The target is an EAL domain-containing protein from Enterobacteriaceae.

Target sequence: MLTGYKFESIRALRSEHVIAWEVLSTALPHVDLEDYFCSMPATQRKAHFFAQLRHAMFCEAGDKYYLNATTDLLLETDFLDRLKEETPSPERLAVEVTDLYRLVHLDDTQSRTLRTCIATLHRWGIEVWADDVCEDILPDLLASQIRFCGVKIDKHTFWGGRTEREKFLQLTRQCKRLASKVLIEGIETAGDFALARSSAADYGQGYLWGRP

Starting minibinder sequence: GKKFGEFSEVVEYDKEERVITLIITGDNGAYLEQSFPKSEFTNENAERIVRKFVRNFEGMYQEMYGDLSKKQLENLEKIEESMVEEVLEILKQ

Modelled complex:
Amino acid sequence: MLTGYKFESIRALRSEHVIAWEVLSTALPHVDLEDYFCSMPATQRKAHFFAQLRHAMFCEAGDKYYLNATTDLLLETDFLDRLKEETPSPERLAVEVTDLYRLVHLDDTQSRTLRTCIATLHRWGIEVWADDVCEDILPDLLASQIRFCGVKIDKHTFWGGRTEREKFLQLTRQCKRLASKVLIEGIETAGDFALARSSAADYGQGYLWGRP
Amino acid sequence: GKKFGEFSEVVEYDKEERVITLIITGDNGAYLEQSFPKSEFTNENAERIVRKFVRNFEGMYQEMYGDLSKKQLENLEKIEESMVEEVLEILKQ
């Protein structure tokens, strides 16, 4: 039911320059993509990730691509070997972990494996980002002892900041203590952009710069 | 958008956001879309950027749908030419 891909720009908030592209899948008009991916078997999610990777690595040098991955993919025993084999330019890849709410369900062995996997990716030059970050997940991220390169604040949390400005600004400062890079999703209007620029965040994405 | 065989192309320009969006679709549902700030384009580089996008569509198509025929490749060449013309028209604005 997937039909292809689209690229959503990621921009530095201060310069507005495009620094990277998030690779997103497209589907037939009536398909709910979140439900589709949630119900996708693990084997299909793995195949899909590597299809997106091959597509991204086919693109010309100089562009950086963000791909979405789940924790179960990172925990697969052959994941690192296959990724190394299929990523000739690791600096052009960033991986966003989309299901961090599952951290509390991992046993000690899985938690160590995930932490080691992420550290290995960073050693190769592949950035690993915590996706869908909101205030509620911060204690779990800290307890995990996983060192993420960056944090993506979800759009619903950002939209709450439209009316609770100081609370949002404080959240961005908390995220900066957790990771050196902070990205805000869901920037749709000039007012959104002004709020994002006044925060501690470094990067942004949203419909302001292109509509999915 | 303009149709060439089973493939269609759309070039959209959002004046307020200053964004150009390139889209190729196929009758079988194939889809590729990429947005660019208008400032990334110049008259000199438009052909190269569009060609890269069309090559990305070809690669995606081959991964998901299978090999492209000679006729399909010819139609994508026509799409490339059409998209370049549309981008250049936008750059005049």
């Amino acid at each position: 039911m997937l039909t292809g891909y689209k690229f959503e720009s990621i921009r530095a908030l201060r310069s507005e320059h495009v620094i990277a592209w998030e690779v997103l899948s497209t589907a037939l008009p009536h398909v709910d993509l979140e439900d589709y991916f949630c119900s996708m078997p693990a084997t299909q999610r793995k195949a899909h990730f590597f299809a997106q990777l091959r597509h991204a690595m086919f693109c010309e040098a100089g562009d950086k691509y963000y791909l979405n991955a789940t924790t179960d993919l990172l925990l697969e025993t052959d994941f690192l070997d296959r990724l190394k084999e299929e990523t000739p330019s690791p600096e052009r890849l960033a991986v966003e972990v989309t299901d961090l709410y599952r951290l509390v369900h991992l046993d000690d062995t899985q938690s160590r494996t995930l932490r080691t996997c992420i550290a290995t990716l960073h050693r190769w030059g592949i950035e690993v980002w915590a996706d869908d970050v909101c205030e509620d997940i911060l204690p779990d991220l800290l307890a995990s002892q996983i060192r993420f390169c960056g944090v993506k604040i979800d759009k619903h949390t950002f939209w709450g900041g439209r009316t609770e400005r100081e609370k949002f600004l404080q959240l961005t400062r908390q995220c900066k203590r957790l990771a050196s890079k902070v990205l805000i999703e869901g920037i749709e209007t000039a007012g959104d952009f002004a709020l994002a620029r006044s925060s501690a965040a470094d990067y942004g994405q949203g419909y302001l710069w292109g509509r999915p | 958008g303009k149709k060439f065989g089973e493939f269609s192309e759309v070039v959209e320009y959002d004046k307020e956001e200053r964004v150009i969006t390139l889209i190729i679709t196929g009758d079988n549902g194939a889809y590729l879309e990429q947005s660019f700030p208008k400032s990334e384009f110049t008259n000199e580089n438009a052909e190269r950027i569009v060609r890269k996008f069309v090559r990305n569509f070809e690669g995606m198509y081959q991964e998901m749908y299978g090999d492209l025929s000679k006729k399909q490749l010819e139609n994508l060449e026509k799409i490339e030419e059409s998209m370049v013309e549309e981008v250049l028209e936008i750059l005049k604005q």

Every effect comes from comparing predicted interfaces, so structures and outcomes alike are computed, not measured.

The K52Y substitution in the starting binder, which serves as the first reference, reduces predicted affinity for the target. K52, on the binder's first helix, lies against target E60 and forms a salt bridge with target D63. The tyrosine design cannot be placed on the target with confidence, so its contacts are unknown. The likely cost is the loss of a positive charge facing an acidic loop, and lysine stays.

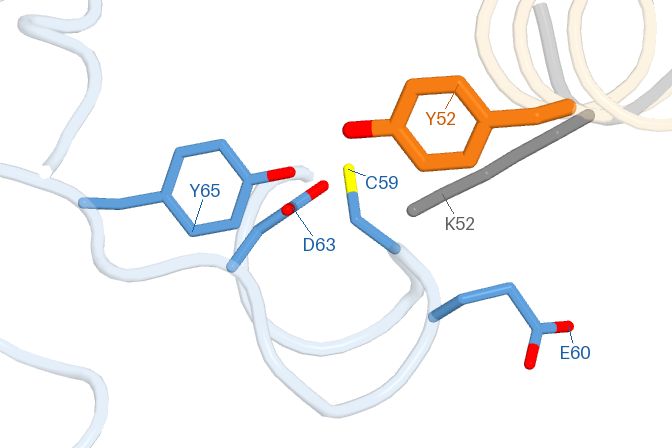
K52Y overlaid on the reference pose near target E60 and D63, with the old side chain in gray, the new one in orange and target residues in blue. In every panel, a dashed line is a polar contact in that particular model; the discussion ignores those that don't recur across predictions.

Given E63L, binding is expected to be diminished. Binder E63, farther along the same helix, forms a salt bridge with target R54, whereas leucine rests against the neighboring target H55. The nonpolar contact apparently fails to repay the lost charge pair, and the reference is unchanged.

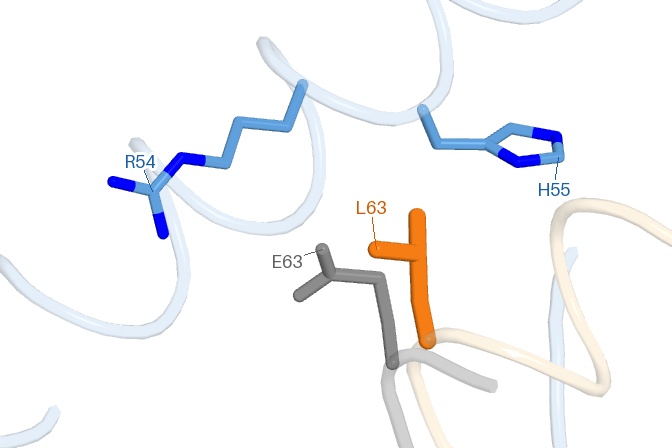
E63L beside target R54 and H55.

Predicted affinity following M60K turns out much lower. Binder M60 reaches from the helix to target G4, Y5 and H55, and no reliable binding arrangement emerges for the lysine design. Both side chains are long and flexible, but lysine ends in a charge that is probably costly to withdraw from water at this site. Methionine is retained.

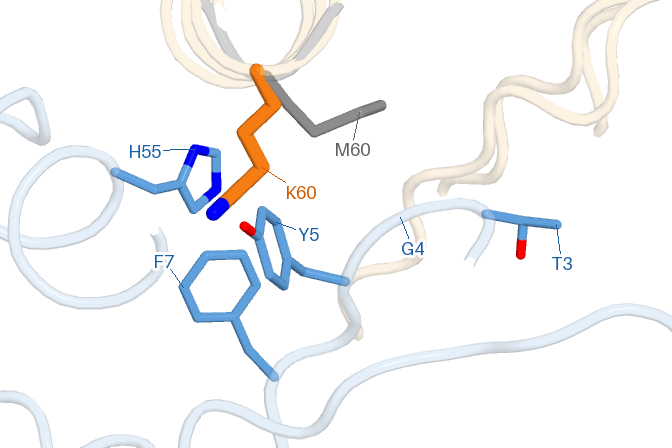
M60K overlaid on the reference pose, with target G4, Y5 and H55.

What N56S and M64F do together is reduce predicted binding. On the reference helix, N56 touches target C59, while M64 lies along the target segment from L2 to Y5. The double mutant's position on the target is uncertain, and it is set aside. A rigid ring may follow that segment less well than methionine does, but this design cannot separate the two mutations.

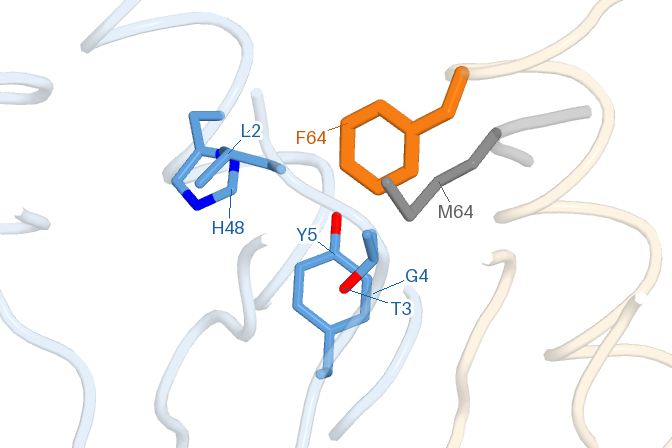
M64F with target L2, T3, G4 and Y5.

The G59F variant is built from the reference, still the starting design, and is predicted to be by far the stronger binder. Glycine at this helical position makes no consistent contact, while phenylalanine settles against R54, H55 and F58 of a target helix. The ring plausibly fills vacant space, and replacing glycine may also steady the binder's helix. This design becomes the reference.

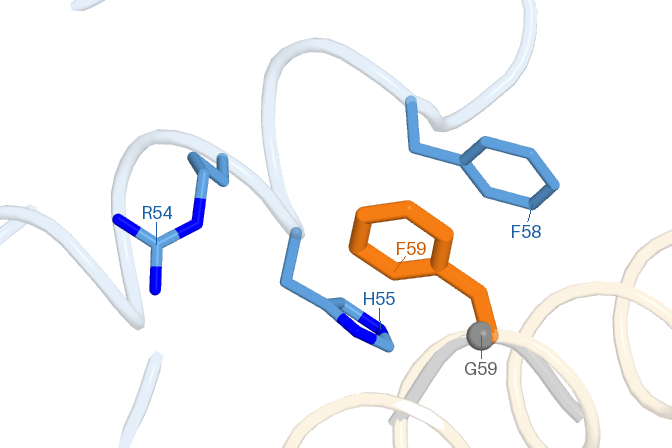
G59F with target R54, H55 and F58.

The N56S substitution, now made alone, enhances predicted affinity. Asparagine and serine both only graze target H55, F58 and C59, so the local contacts do not explain the gain. Elsewhere, binder I23 and E33 come into contact with target R211, which may reflect a small shift in how the binder sits. S56 is carried forward.

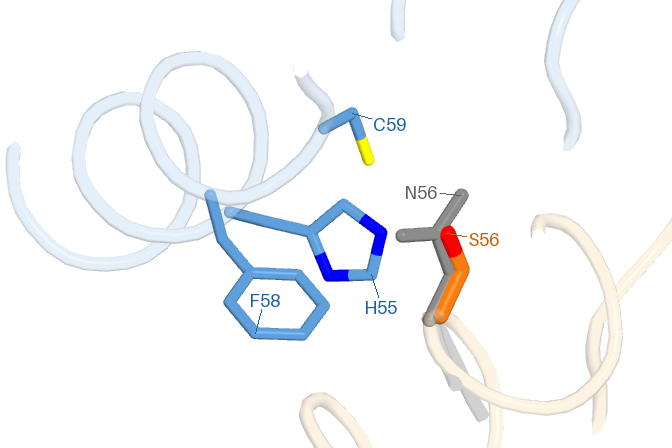
N56S near target H55, F58 and C59.

With E33F, binding is expected to be essentially unaltered. Position 33 lies on the binder's fourth strand, and its backbone hydrogen bonds to target Y5 and F7 survive the mutation. Phenylalanine keeps the contacts with target K6 and R211 and adds G210 and P212, but binder E12 and I23 lose hold of R211. Gains and losses seem to cancel, and the reference keeps glutamate.

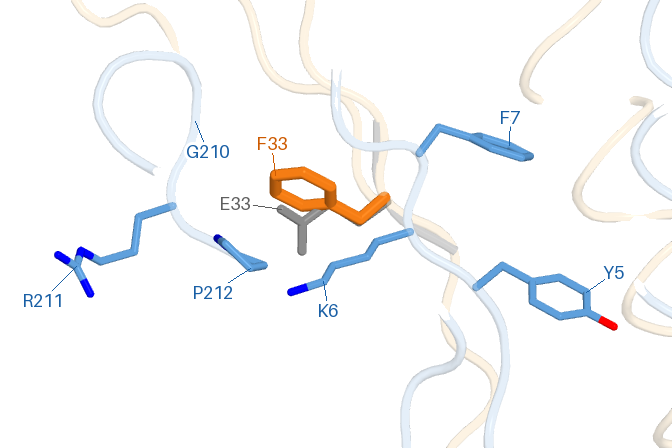
E33F among target Y5, K6, F7, G210, R211 and P212.

Computed affinity following E17R and L32M turns out higher. In a binder loop, arginine preserves the contact that E17 makes with target L208 and adds packing and a hydrogen bond with target Y207. On the fourth strand, methionine covers target Y5 and F7, as leucine does. The arginine shows the more visible change, but neither mutation is tested alone, so the credit belongs to the pair. Both enter the reference.

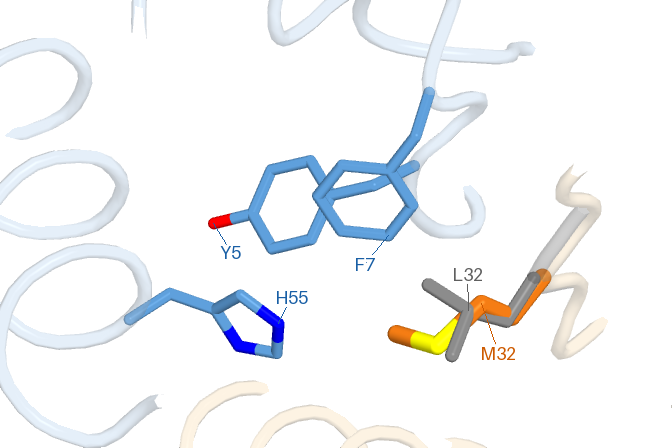
L32M with target Y5, F7 and H55.

The joint effect of A30N and Q34W, both on the fourth strand, is to reduce predicted binding sharply. Position 30 only brushes target T3 with either side chain. Binder Q34 lies against target F7 and W21, whereas tryptophan retains F7 alone. The bulky indole may fit poorly beside these aromatic residues, although harm from A30N cannot be excluded. Neither mutation is kept.

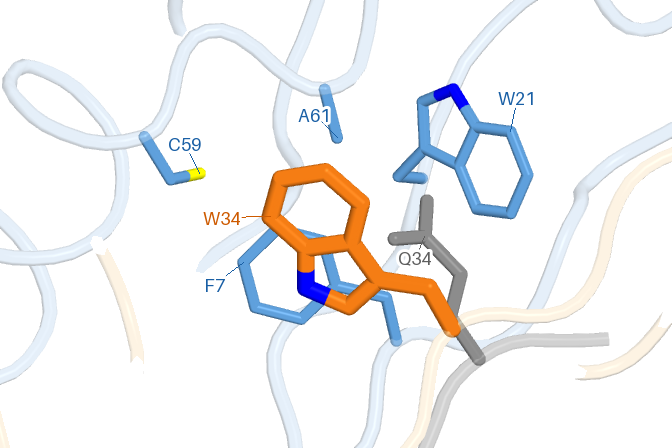
Q34W with target F7 and W21.

The variant carrying R55L and Y65S on the reference helix is modelled as the weaker binder. Leucine makes fuller contact with target F58 than arginine does. Serine, however, gives up the tyrosine's packing against target T3 and its hydrogen bond to that residue's backbone, and the adjacent binder M64 loses touch with target L2 and G4. Loosening at this end of the helix could outweigh the new contact, though the two effects are not isolated. The pair is dropped.

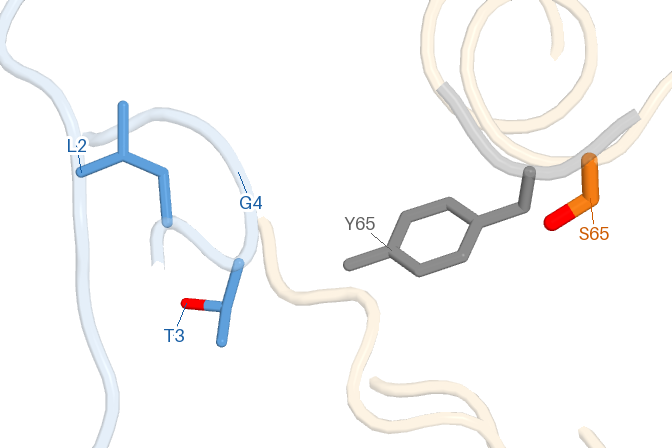
Binder mutation Y65S beside target L2, T3 and G4.

The V19T and S56N substitutions are together about neutral with respect to predicted affinity. On the third strand, threonine resembles valine in shape and likewise touches target W209. The restored asparagine leans on target H55. Since serine is favored in the earlier comparison, either V19T compensates or that preference depends on the surrounding sequence. The reference keeps V19 and S56.

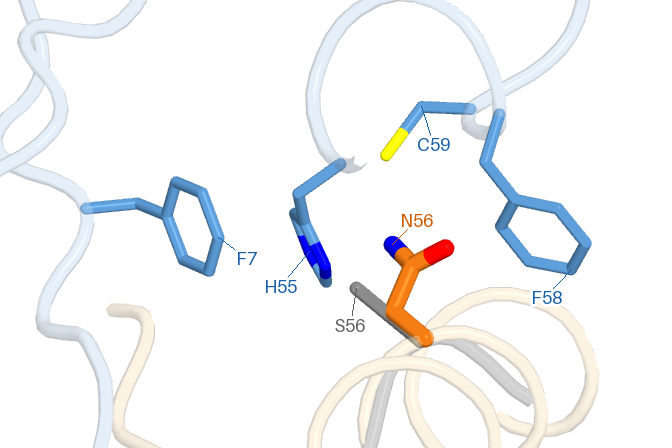
S56N near target F7, H55, F58 and C59.

Given E12L, expected binding is much the same. On the second strand, a salt bridge to target R211 gives way to leucine packing against that residue, and binder E33 loses a salt bridge with target K6. Arginine offers a hydrocarbon stem as well as a charged tip, which may explain why it accepts either partner. E12 remains.

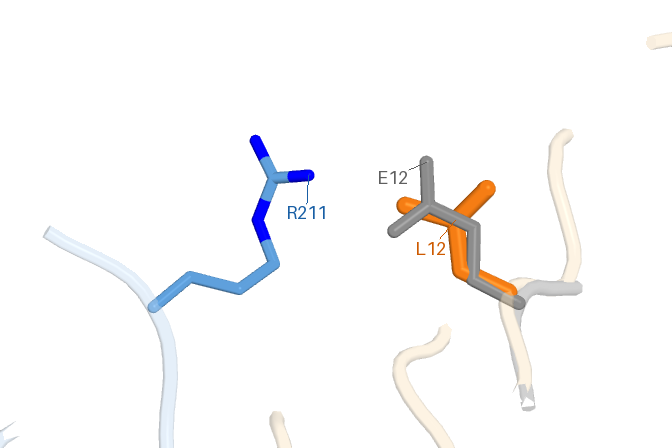
E12L beside target R211.

Modelled affinity following P37S turns out higher. Proline on the fourth strand rests against target R11 and V18, while serine forms a hydrogen bond with R11. Nearby, binder E12 and I23 regain packing against target R211, and binder S35 meets target G210. A polar partner for R11 and release from proline's backbone constraint may both contribute. This design becomes the reference.

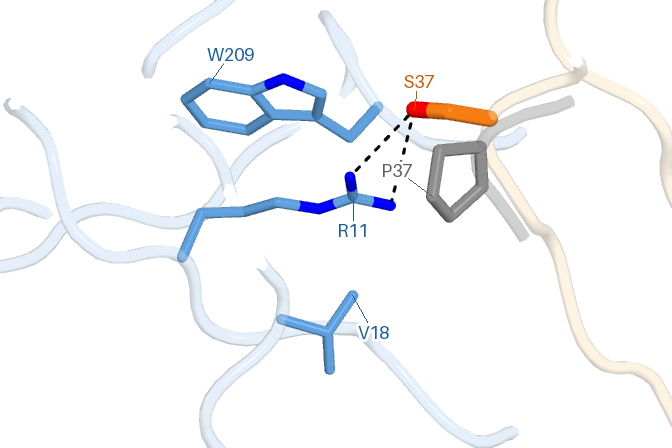
P37S with target R11, V18 and W209.

What E33W does is greatly reduce predicted binding. In the present reference, E33 forms salt bridges with target K6 and R211. Tryptophan still touches both and preserves the backbone pairing, but cannot match their charges, and binder E12 and I23 lose their packing against R211. Charge may be only part of the explanation, because phenylalanine is tolerated in an earlier reference that lacks these bridges; the larger ring may also disturb its neighbors. Glutamate stays.

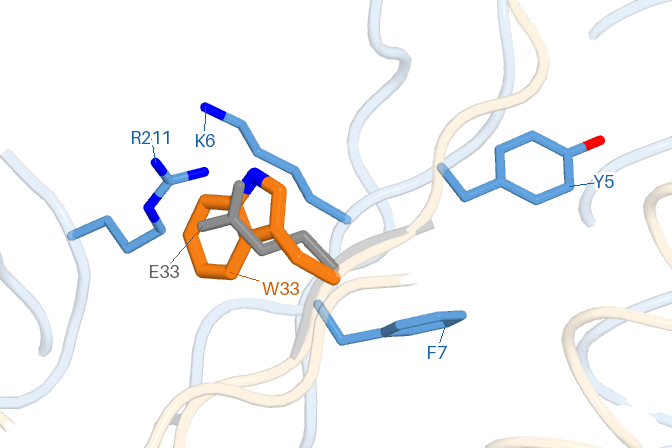
E33W with target Y5, K6, F7 and R211.

The Y31Q variant, built from the reference, is predicted to be neither clearly stronger nor weaker. Glutamine maintains the fourth strand's backbone hydrogen bonds with target T3 and Y5, and its packing against T3 and T26. It adds hydrogen bonds to target T3 and the backbone of target A27, which perhaps only replace bonds otherwise made with water. Y31 is retained.

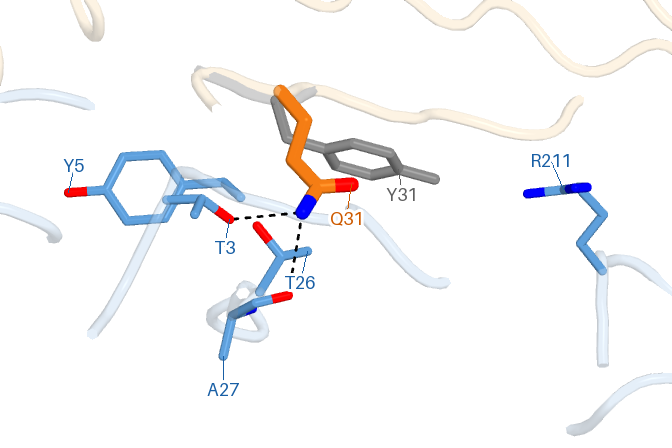
Y31Q with target T3, Y5, T26 and A27.

The M32A substitution reduces computed affinity. Methionine extends from the fourth strand to target Y5 and F7, but alanine scarcely reaches Y5. Leucine also contacts both, which suggests that this aromatic patch needs a nonpolar side chain of sufficient length. The reference keeps M32.

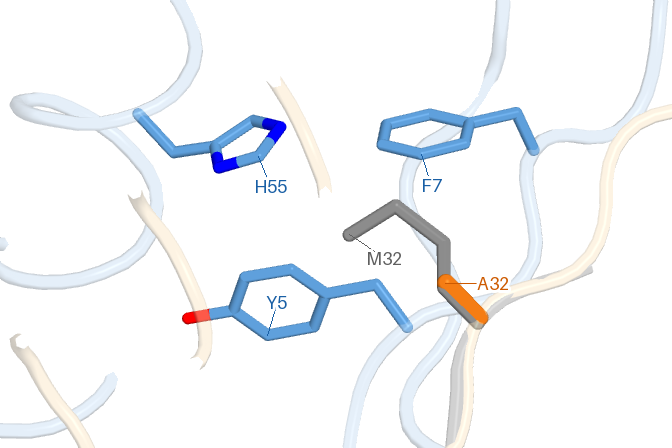
M32A near target Y5, F7 and H55.

With S37Q, binding is expected to stay about level. Glutamine preserves serine's hydrogen bond to target R11, adds one to target E16, and lies against target R11 and W209. The cost of ordering a longer, flexible side chain may offset these additions, and serine remains.

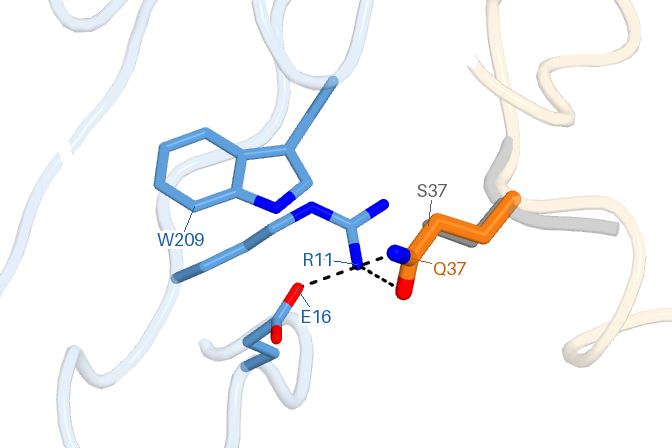
S37Q with target R11, E16 and W209.

Predicted affinity following S56W turns out lower. In this reference, the helical serine forms a hydrogen bond with target H55. Tryptophan trades it for contact with target Y5, F7, H55, A56, C59 and Y65, including a hydrogen bond to the last, while binder E12 loses packing against target R211. The broader contact does not account for the decline, which may reflect crowding. The mutation is not adopted.

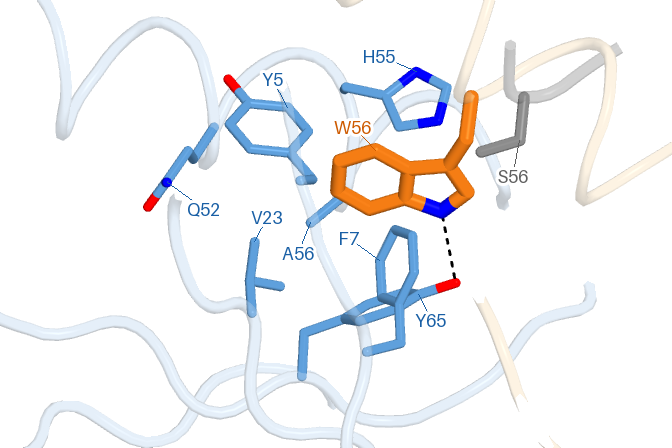
S56W among target Y5, F7, H55, A56 and Y65.

The best design of the series carries E17R, L32M, P37S, N56S and G59F. It is predicted to bind far better than the starting design, and its interface is modelled with confidence.

Final sequence: GKKFGEFSEVVEYDKERRVITLIITGDNGAYMEQSFSKSEFTNENAERIVRKFVRSFEFMYQEMYGDLSKKQLENLEKIEESMVEEVLEILKQ

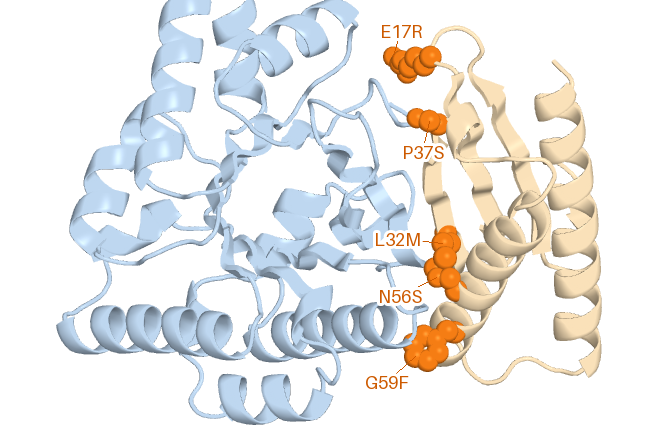
The whole final complex, with the target in pale blue, the binder in pale orange and side chains that differ from the start as orange spheres.

The predictions favor a binder that pairs a strand with the target backbone from T3 to F7 and lays a helix alongside. On that strand, positions 31 and 33 supply the backbone hydrogen bonds, with tyrosine or glutamine acceptable at 31. Position 32 calls for a sizeable nonpolar side chain over target Y5 and F7, glutamate at 33 suits target K6 and R211, and serine or glutamine at 37 offers a hydrogen bond to target R11. Outside the strand, position 12 accepts glutamate or leucine, and R17 is favored in combination with M32.

On the helix, the predictions favor an aromatic ring at 59 against target R54, H55 and F58, methionine at 60, and a small polar residue at 56. Complementary charges flank this center, with binder K52 facing target D63 and binder E63 facing target R54. The changes to avoid are breaking those charge pairs and placing lysine at 60, alanine at 32, or tryptophan at 33 or 56. Keeping binder Q34, M64 and Y65 also appears prudent, although that evidence comes only from paired mutations.